The target is a DUF2384 domain-containing protein from Massilia forsythiae, possibly one domain of a longer chain, and the binder is a nanobody. Residues are numbered sequentially along each chain.

Target sequence: MKAFAADLGIPQDRFFRMFGIAQATVTRKALKQQAMSVDESAKIVGMAKLVGQVETMLEQSGDPELMRDFDAPKWLARWIEEPSPALGDKRPAEYMDTIEGQEMVSRLLSMMQTGAYA

Starting nanobody, the first reference: QVQLVESGGGLVQAGGSLRLSCAASGYSMFVDDIGWYRQAPGKERELVAGIELLTGKTYYADSVKGRFTISRDNAKNTVYLQMNSLKPEDTAVYYCAAKVEGADNFSYWGQGTQVTVSS

The predicted pose of the binder on its target:
């Protein structure tokens, strides 16, 4: 979990807040060698699913340069923090604390795949 | 495949203005930067201006600062280069270029549009 936040270039406390998980809870569980709850893990897995979704879109592009040069985790980390007109200028990151919000962000990402019918 | 189409070039008198457009398509949501390059006869292609699409951050060559403005529309499909106070030395073929996240160099290029500034 911590290594994945680093791969995205997101401060650990910001990453867990995105999912509605307090940094103190994460620190306490780490000190006690406790696993994240099923619910907490499922929310964090949502980000990994979004990275996989971007990677699939790149494969579908059929563009060797996109597939070779593109940094999908870094792109997603930047995209999720930028206000989106489709969300009334809210950031996709604001929706990641619920499964329903993650599904909406996933659908937004899919809809952005326009004009590029690979 | 990211595709870029330039328009807006033409002939203009010194001191005049032109607005170039670059329309991006084909997975263009993955483009990190769009830039304008120009190439005059006998010279190497040079960066004129660029914009980071996600943040709106812009940058310019020293030779055009204060005269040229790069901007984007809200849909992020089109980038503009407003060229004011044009000089004969601005005469060149202007190319729109794109760089994707993770790349060090601009890898996608338009066909170019001619800008000619007469004295």
């Amino acid at each position: 979990m911590k290594a994945f936040a680093a791969d995205l270039g997101i401060p650990q406390d910001r990453f867990f807040r995105m999912f509605g998980i307090a940094q103190a809870t994460v620190t306490r569980k780490a000190l006690k060698q406790q696993a994240m709850s099923v619910d907490e893990s499922a929310k964090i897995v949502g980000m990994a699913k979004l990275v996989g979704q971007v990677e699939t879109m790149l494969e579908q592009s059929g563009d060797p340069e996109l597939m070779r040069d593109f940094d999908a985790p870094k792109w997603l980390a930047r995209w999720i923090e930028e206000p989106s007109p489709a969300l009334g200028d809210k950031r996709p990151a604001e929706y990641m604390d619920t499964i329903e919000g993650q599904e909406m962000v996933s659908r937004l990402l899919s809809m952005m795949q326009t004009g590029a019918y690979a | 495949q990211v595709q870029l189409v330039e328009s807006g070039g033409g002939l203009v008198q010194a001191g005049g203005s032109l607005r170039l457009s670059c329309a991006a398509s084909g997975y263009s949501m993955f483009v990190d930067d769009i830039g304008w390059y120009r190439q005059a006869p006998g010279k190497e292609r040079e960066l004129v201006a660029g914009i980071e699409l996600l943040t709106g951050k812009t940058y310019y060559a020293d030779s055009v600062k204060g005269r040229f403005t790069i901007s984007r529309d809200n849909a992020k499909n089109t980038v503009y280069l407003q060229m004011n106070s044009l000089k004969p030395e601005d005469t060149a073929v202007y190319y729109c270029a794109a760089k994707v996240e993770g790349a060090d160099n601009f890898s996608y290029w338009g066909q170019g549009t001619q800008v000619t500034v007469s004295s």

Every structure and every binding outcome described here was computed by a model; none was measured in the laboratory.

### Trial 1: F30Y, S107V and Y108G

Assuming the binder acquires F30Y, S107V and Y108G together, its complex with the target was predicted to be far less stable than the reference, so the starting design stayed in place.

In that design, F30 of CDR1 sat against a greasy patch of the target made by V54, M57, L58, F70 and W75. In CDR3, Y108 touched D63 and hydrogen-bonded to it, while S107 made only slight contact with the target's E65. The model gave no reliable placement for the triple variant, so there are no new contacts to compare. One likely contributor is Y108G, since glycine has no side chain with which to keep the D63 hydrogen bond. F30Y also brought a polar hydroxyl to a mostly hydrophobic patch, but the trial cannot divide the loss among the three swaps.

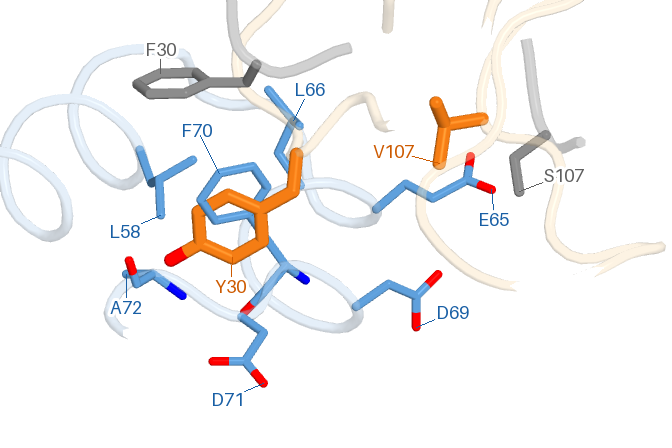
Close-up of F30Y and S107V laid onto the earlier design's pose, with the old side chains in gray, the new ones in orange and target residues in blue, including L58, E65, L66 and F70. Here and below, any dashes link polar atoms that lie close in one sampled model; the description keeps to bonds found in a majority of the models.

### Trial 2: L54H

Entry note: the L54H variant of this binder was predicted to bind the target about as tightly as the reference. The starting design was kept.

L54, in CDR2, had rested on the target's R78, W79 and E82. H54 still touched R78 and now hydrogen-bonded to both R78 and E82, but its contact with W79 was gone. Elsewhere, the binder's M29 lost its contact with Q113, and its E52 lost a salt bridge with R78. Histidine is polar and suits a charged pair better than leucine does. The likely reading is that this gain was offset by the losses around it.

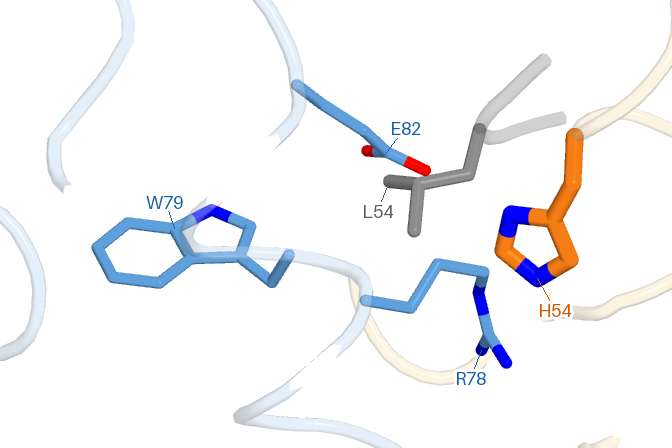
Close-up of L54H with the target residues R78, W79 and E82.

### Trial 3: E101F

Carrying E101F, the complex with the target appeared far more stable than the reference in the model's prediction. F101 was carried forward in a new reference.

E101 lay in CDR3, over the target's F70, K74 and W75. Its acid made salt bridges with K74 and R78, and its backbone hydrogen-bonded with the backbone of D71. F101 gave up all of those polar links but kept contact with F70, K74 and W75, and added contact with R78. Nearby, V100 exchanged F70 for E65, L54 lost W79, and E52 lost its salt bridge with R78. The probable reason for the gain is that a large aromatic ring suits a surface lined by F70 and W75, enough to outweigh the lost charge pairs.

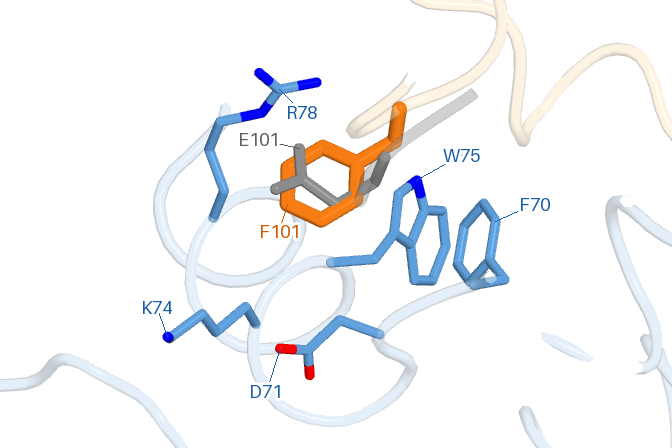
Close-up of E101F with the target residues F70, D71, K74, W75 and R78.

### Trial 4: D32W, V100K and S107K

Assuming the binder acquires D32W, V100K and S107K, the complex was predicted to be far less stable than the reference, which therefore stood.

D32, in CDR1, had made a salt bridge with the target's R78. In CDR3, V100 lay against E65 and L66, and S107 hydrogen-bonded to E65. No dependable pose emerged for the variant, so what the new side chains would touch is unknown. Tryptophan carries no charge and cannot replace the aspartate's salt bridge, which may account for part of the loss. The two lysines are harder to judge: they would be near an acidic residue, E65, yet V100K also put a charge where a hydrophobic side chain had met L66.

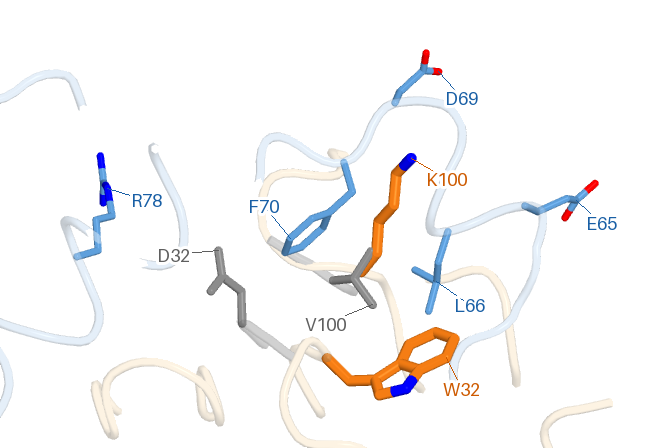
Close-up of V100K and D32W with target residues including E65, L66, F70 and R78.

### Trial 5: M29I, V100P and F101D

Entry note: the variant with M29I, V100P and F101D was predicted to bind the target far less tightly than the reference. None of the three was kept.

M29, in CDR1, had touched the target's M57, W75, M112 and Q113, and its backbone hydrogen-bonded to W75. V100 met E65 and L66, while F101 covered F70, K74, W75 and R78. Again the model offered no trustworthy pose. F101D is a plausible contributor: aspartate could in principle pair with K74 or R78, but it is small and lacks the ring that had faced F70 and W75. The effects of M29I and V100P cannot be separated from it.

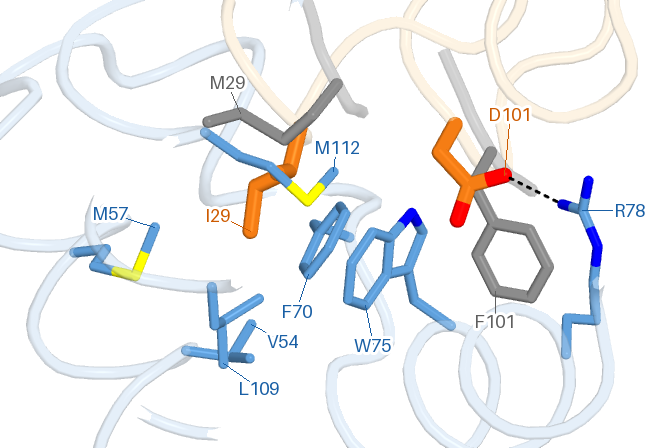
Close-up of M29I and F101D with target residues including V54, M57, F70, W75 and M112.

### Trial 6: Y27F, L54Y and F101L

Carrying Y27F, L54Y and F101L, the complex appeared far less stable than the reference, again by prediction. The reference did not change.

Y27, in CDR1, had used its side chain to hydrogen-bond to the backbone of the target's Q60, and it also touched S61. L54 met R78 and E82, and F101 held its place over F70, K74, W75 and R78. The variant had no reliable modelled pose. Two losses follow from the chemistry alone: phenylalanine lacks the hydroxyl that Y27 used for its hydrogen bond, and leucine, though hydrophobic, is not aromatic. Either could have mattered, and L54Y may have contributed too.

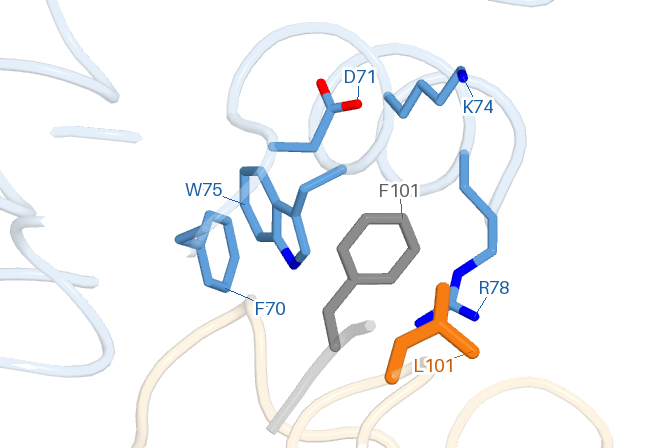
Close-up of F101L laid onto the earlier design's pose, with the target residues F70, D71, K74, W75 and R78.

### Trial 7: L54H, now beside F101

Assuming the binder acquires L54H in the background that already held F101, the complex was predicted to be more stable than the reference. The gain was plain rather than large, and H54 was carried forward.

L54 had been touching the target's R78 and E82. H54 kept both contacts and added hydrogen bonds to both residues, while Y27 gained contact with L66. The same swap had made little difference in trial 2, where it came with the loss of the E52 salt bridge to R78. In this background that bridge was already absent, so the histidine's new polar contacts probably came at less cost.

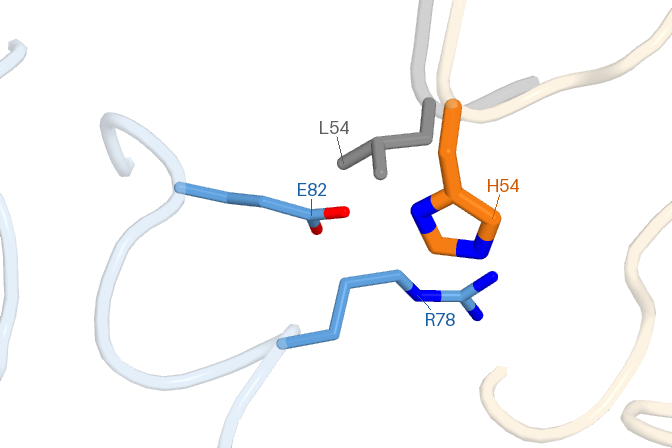
Close-up of L54H in the F101 background, with the target residues R78 and E82.

### Trial 8: G26K, F30K and S107P

Entry note: the variant with G26K, F30K and S107P was predicted to bind far less tightly than the reference, and it was set aside.

G26, in CDR1, had no steady contact with the target. F30 was buried among V54, M57, L58, L66, F70 and W75, and S107 touched E65. The model could not place this variant with confidence. The likeliest problem is F30K, which would put a positive charge into a largely hydrophobic pocket. G26K and S107P were not tested separately, so their shares remain unknown.

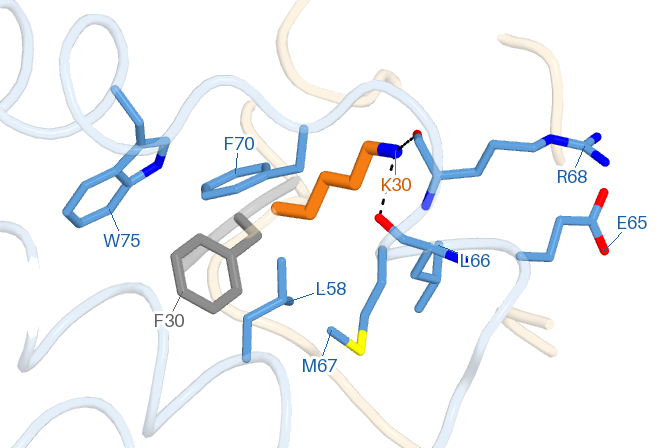
Close-up of F30K with target residues including L58, L66, F70 and W75.

### Trial 9: F30S

Carrying F30S alone, the complex appeared far less stable than the reference in the prediction. F30 was retained.

This time there was a pose to examine, and the binder had shifted in it. S30 touched only L66 and F70 of the target, losing V54, M57, L58 and W75. Further away, M29 lost Q113, and Y108 lost its packing contacts with D63 and E65. Serine is small and polar, so it probably could not fill the hydrophobic space that the phenylalanine had occupied.

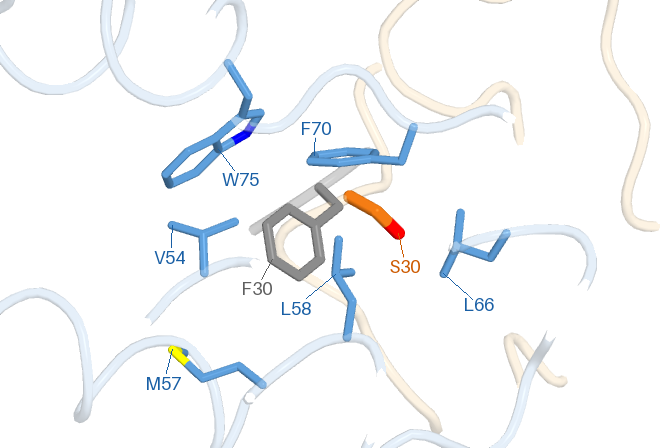
Close-up of F30S with the target residues V54, M57, L58, L66, F70 and W75.

### Trial 10: F30I

Assuming the binder acquires F30I, its complex with the target was predicted to be far less stable than the reference, which was left as it was.

I30 stayed in contact with the target's L58, L66 and F70 but lost V54, M57 and W75. Y27 also lost L66, M29 lost Q113, and Y108 lost E65. Isoleucine is hydrophobic, so greasiness alone evidently did not satisfy this position in the model. The missing aromatic ring, which had reached W75, is a reasonable explanation.

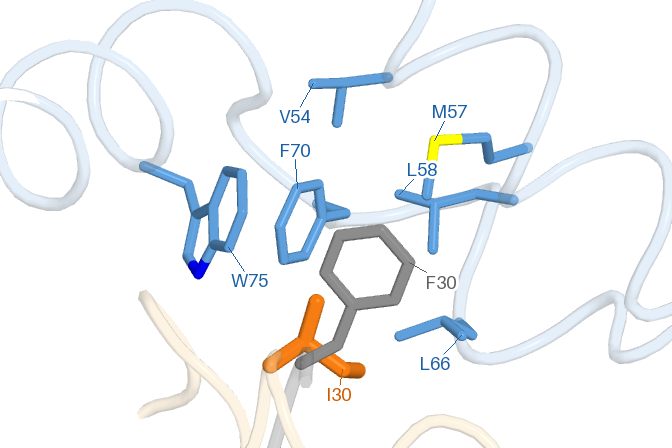
Close-up of F30I with the target residues V54, M57, L58, L66, F70 and W75.

### Trial 11: M29Q, H54R and F101D

Entry note: the variant with M29Q, H54R and F101D was predicted to bind the target far less tightly than the reference. All three swaps were dropped.

M29 had been in contact with M57, W75, M112 and Q113, H54 with R78 and E82, and F101 with F70, K74, W75 and R78. No pose was reliable enough to show what replaced these contacts. H54R would bring a second positive charge towards the target's R78, M29Q would put a polar side chain among hydrophobic neighbours, and F101D would remove an aromatic ring. Any of these could plausibly hurt, and the trial does not rank them.

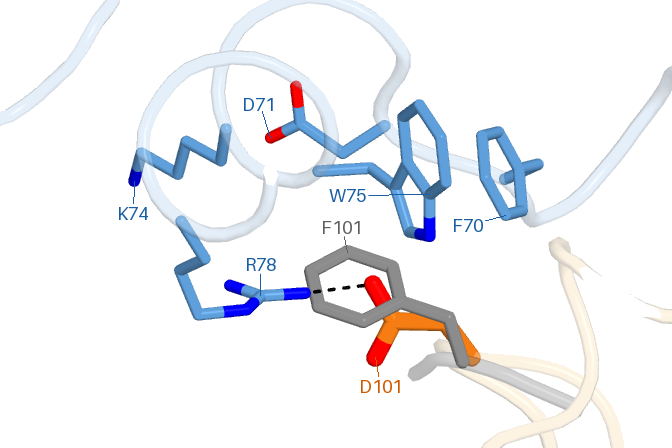
Close-up of F101D with the target residues F70, D71, K74, W75 and R78.

### Trial 12: H54R, V100I and F101D

Carrying H54R, V100I and F101D, the complex appeared far less stable than the reference, as predicted. The reference was unchanged.

Here the contacts could be followed. R54 made a salt bridge with the target's E82 but sat close to the like-charged R78. D101 made a salt bridge with R78 and still touched F70 and W75, but lost K74. I100 kept the contacts of V100 with E65 and L66. Elsewhere, D32 lost its salt bridge with R78, Y27 lost L66, and Y108 lost E65. The new salt bridges evidently did not compensate, perhaps because the ring at 101 was gone and R54 crowded R78 with like charge.

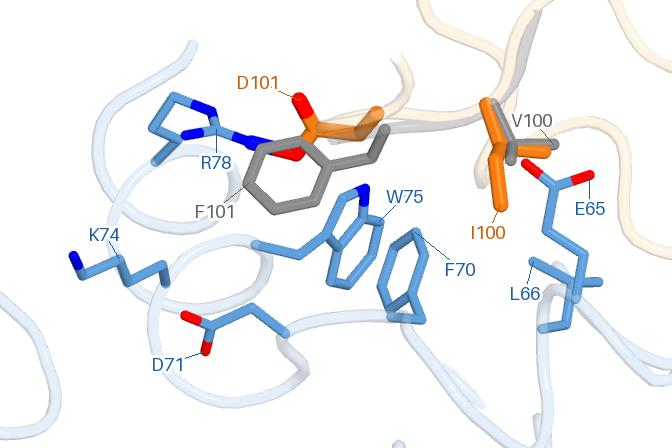
Close-up of F101D and V100I with target residues including E65, L66, F70, W75 and R78.

### Trial 13: F30V

Assuming the binder acquires F30V, the complex was predicted to be less stable than the reference, a plain loss rather than a large one. F30 stayed.

V30 touched only the target's L66 and F70. Y27 partly made up for this, with its side chain hydrogen-bonding to the backbone of M57 and touching L58, while M29 lost Q113. Valine is probably too small to fill the space left by the ring. The contacts do not settle why it fared less badly than the larger isoleucine, though Y27's gains may have helped.

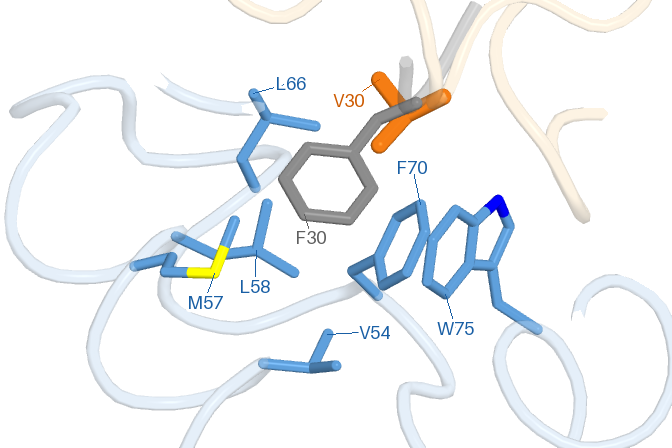
Close-up of F30V with the target residues V54, M57, L58, L66, F70 and W75.

### Trial 14: A103R

Entry note: the A103R variant was predicted to bind the target more tightly than the reference, by a plain margin. R103 was carried forward.

A103, in CDR3, had made only marginal contact with the target's E65. R103 formed a salt bridge with E65, and its side chain hydrogen-bonded to the backbone of E65, L66 and R68. It also lay against R68, a like charge close by. Around it, V100 gained contact with F70, and the side chain of Y108 gained a hydrogen bond to the backbone of L66. The long, positively charged arginine probably helped by reaching an acidic residue that alanine could not engage, at a tolerable cost from R68.

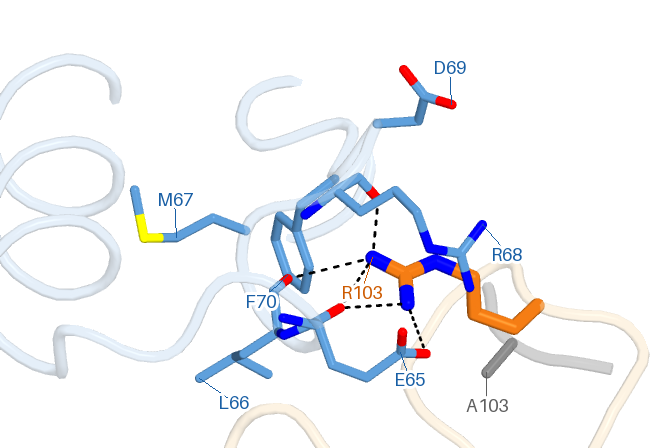
Close-up of A103R with target residues including E65, L66, R68 and F70.

### Trial 15: F30L

Carrying F30L, the complex appeared less stable than the reference in the prediction, again a plain loss. The phenylalanine was kept.

L30 held on to the target's L66, F70 and W75 but lost V54, M57 and L58, while Y27 gained contact with M57. Leucine is hydrophobic and fairly large, yet it lacks the flat ring, which probably explains why it covered less of the patch.

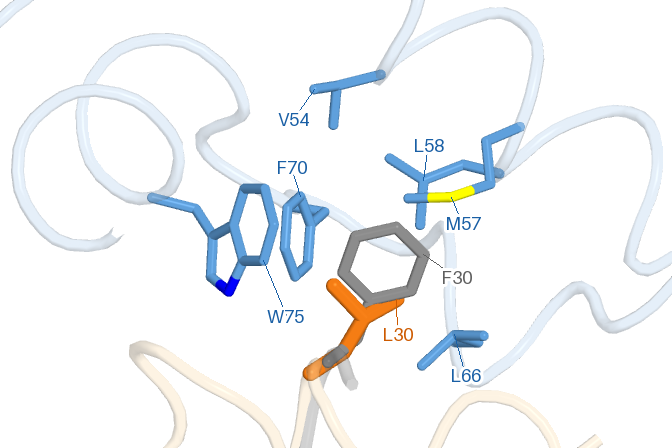
Close-up of F30L with the target residues V54, M57, L58, L66, F70 and W75.

### Trial 16: S28T, K57S and V100I

Assuming the binder acquires S28T, K57S and V100I together, the complex was predicted to be more stable than the reference, by a plain margin. All three swaps were carried forward.

Neither residue 28 in CDR1 nor residue 57 in CDR2 had a steady contact with the target, before or after. I100, in CDR3, touched L66 and F70 just as V100 had. Isoleucine is slightly larger and still hydrophobic, which suits those neighbours, but the listed contacts do not explain the gain or show which swap produced it.

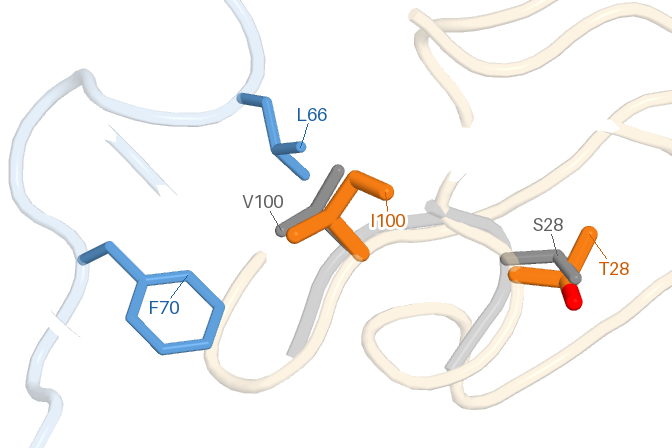
Close-up of V100I and S28T with the target residues L66 and F70.

### The final design

The variant from trial 16 was the best of the run, and it was predicted to bind far more tightly than the starting design. It carries S28T, L54H, K57S, V100I, E101F and A103R.

Final nanobody sequence: QVQLVESGGGLVQAGGSLRLSCAASGYTMFVDDIGWYRQAPGKERELVAGIELHTGSTYYADSVKGRFTISRDNAKNTVYLQMNSLKPEDTAVYYCAAKIFGRDNFSYWGQGTQVTVSS

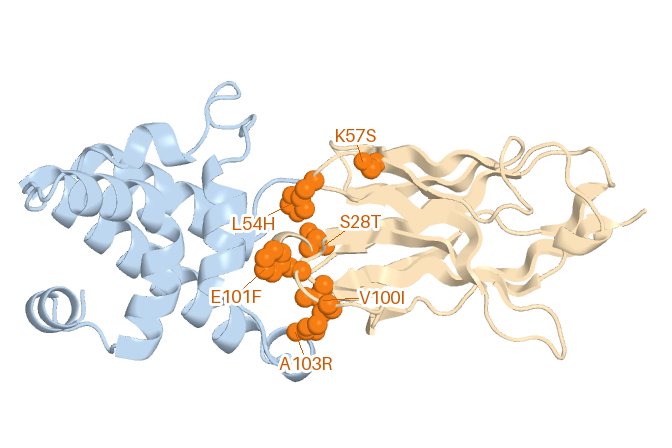
The whole final complex, with the target in pale blue, the binder in pale orange and the side chains that differ from the start as orange spheres.

### What this target wants from a binder

The predictions favor aromatic side chains at two positions, 30 and 101. Phenylalanine at 30 fills the patch formed by the target's V54, M57, L58, L66, F70 and W75. Serine, isoleucine, valine and leucine were each tried there alone, and all were predicted to be worse. Tyrosine and lysine appeared only in groups that failed, so the case against them is less certain. At 101, phenylalanine clearly outdid glutamate over F70, K74, W75 and R78. Aspartate and leucine there appeared only in losing combinations.

Around the target's R78 and E82, the predictions favor a polar residue at 54. Histidine helped once F101 was in place, though not before. Arginine there is doubtful because it sits near R78, but it was never tested alone. D32 offers R78 an opposite charge and is best kept, although its one replacement came with other swaps.

Near E65, a long, positively charged side chain at 103 is favored, as A103R showed by itself. A hydrophobic residue at 100 suits L66 and F70, with isoleucine acceptable and its separate benefit unproven. Y27, M29, S107 and Y108 also make contacts worth preserving, but their replacements were tested only in groups.

What to avoid, on these predictions, is shrinking the side chain at 30 or giving up its ring, and trading the ring at 101 for charge. New salt bridges did not rescue the design in trial 12, whereas the one added in trial 14 left both aromatic anchors in place.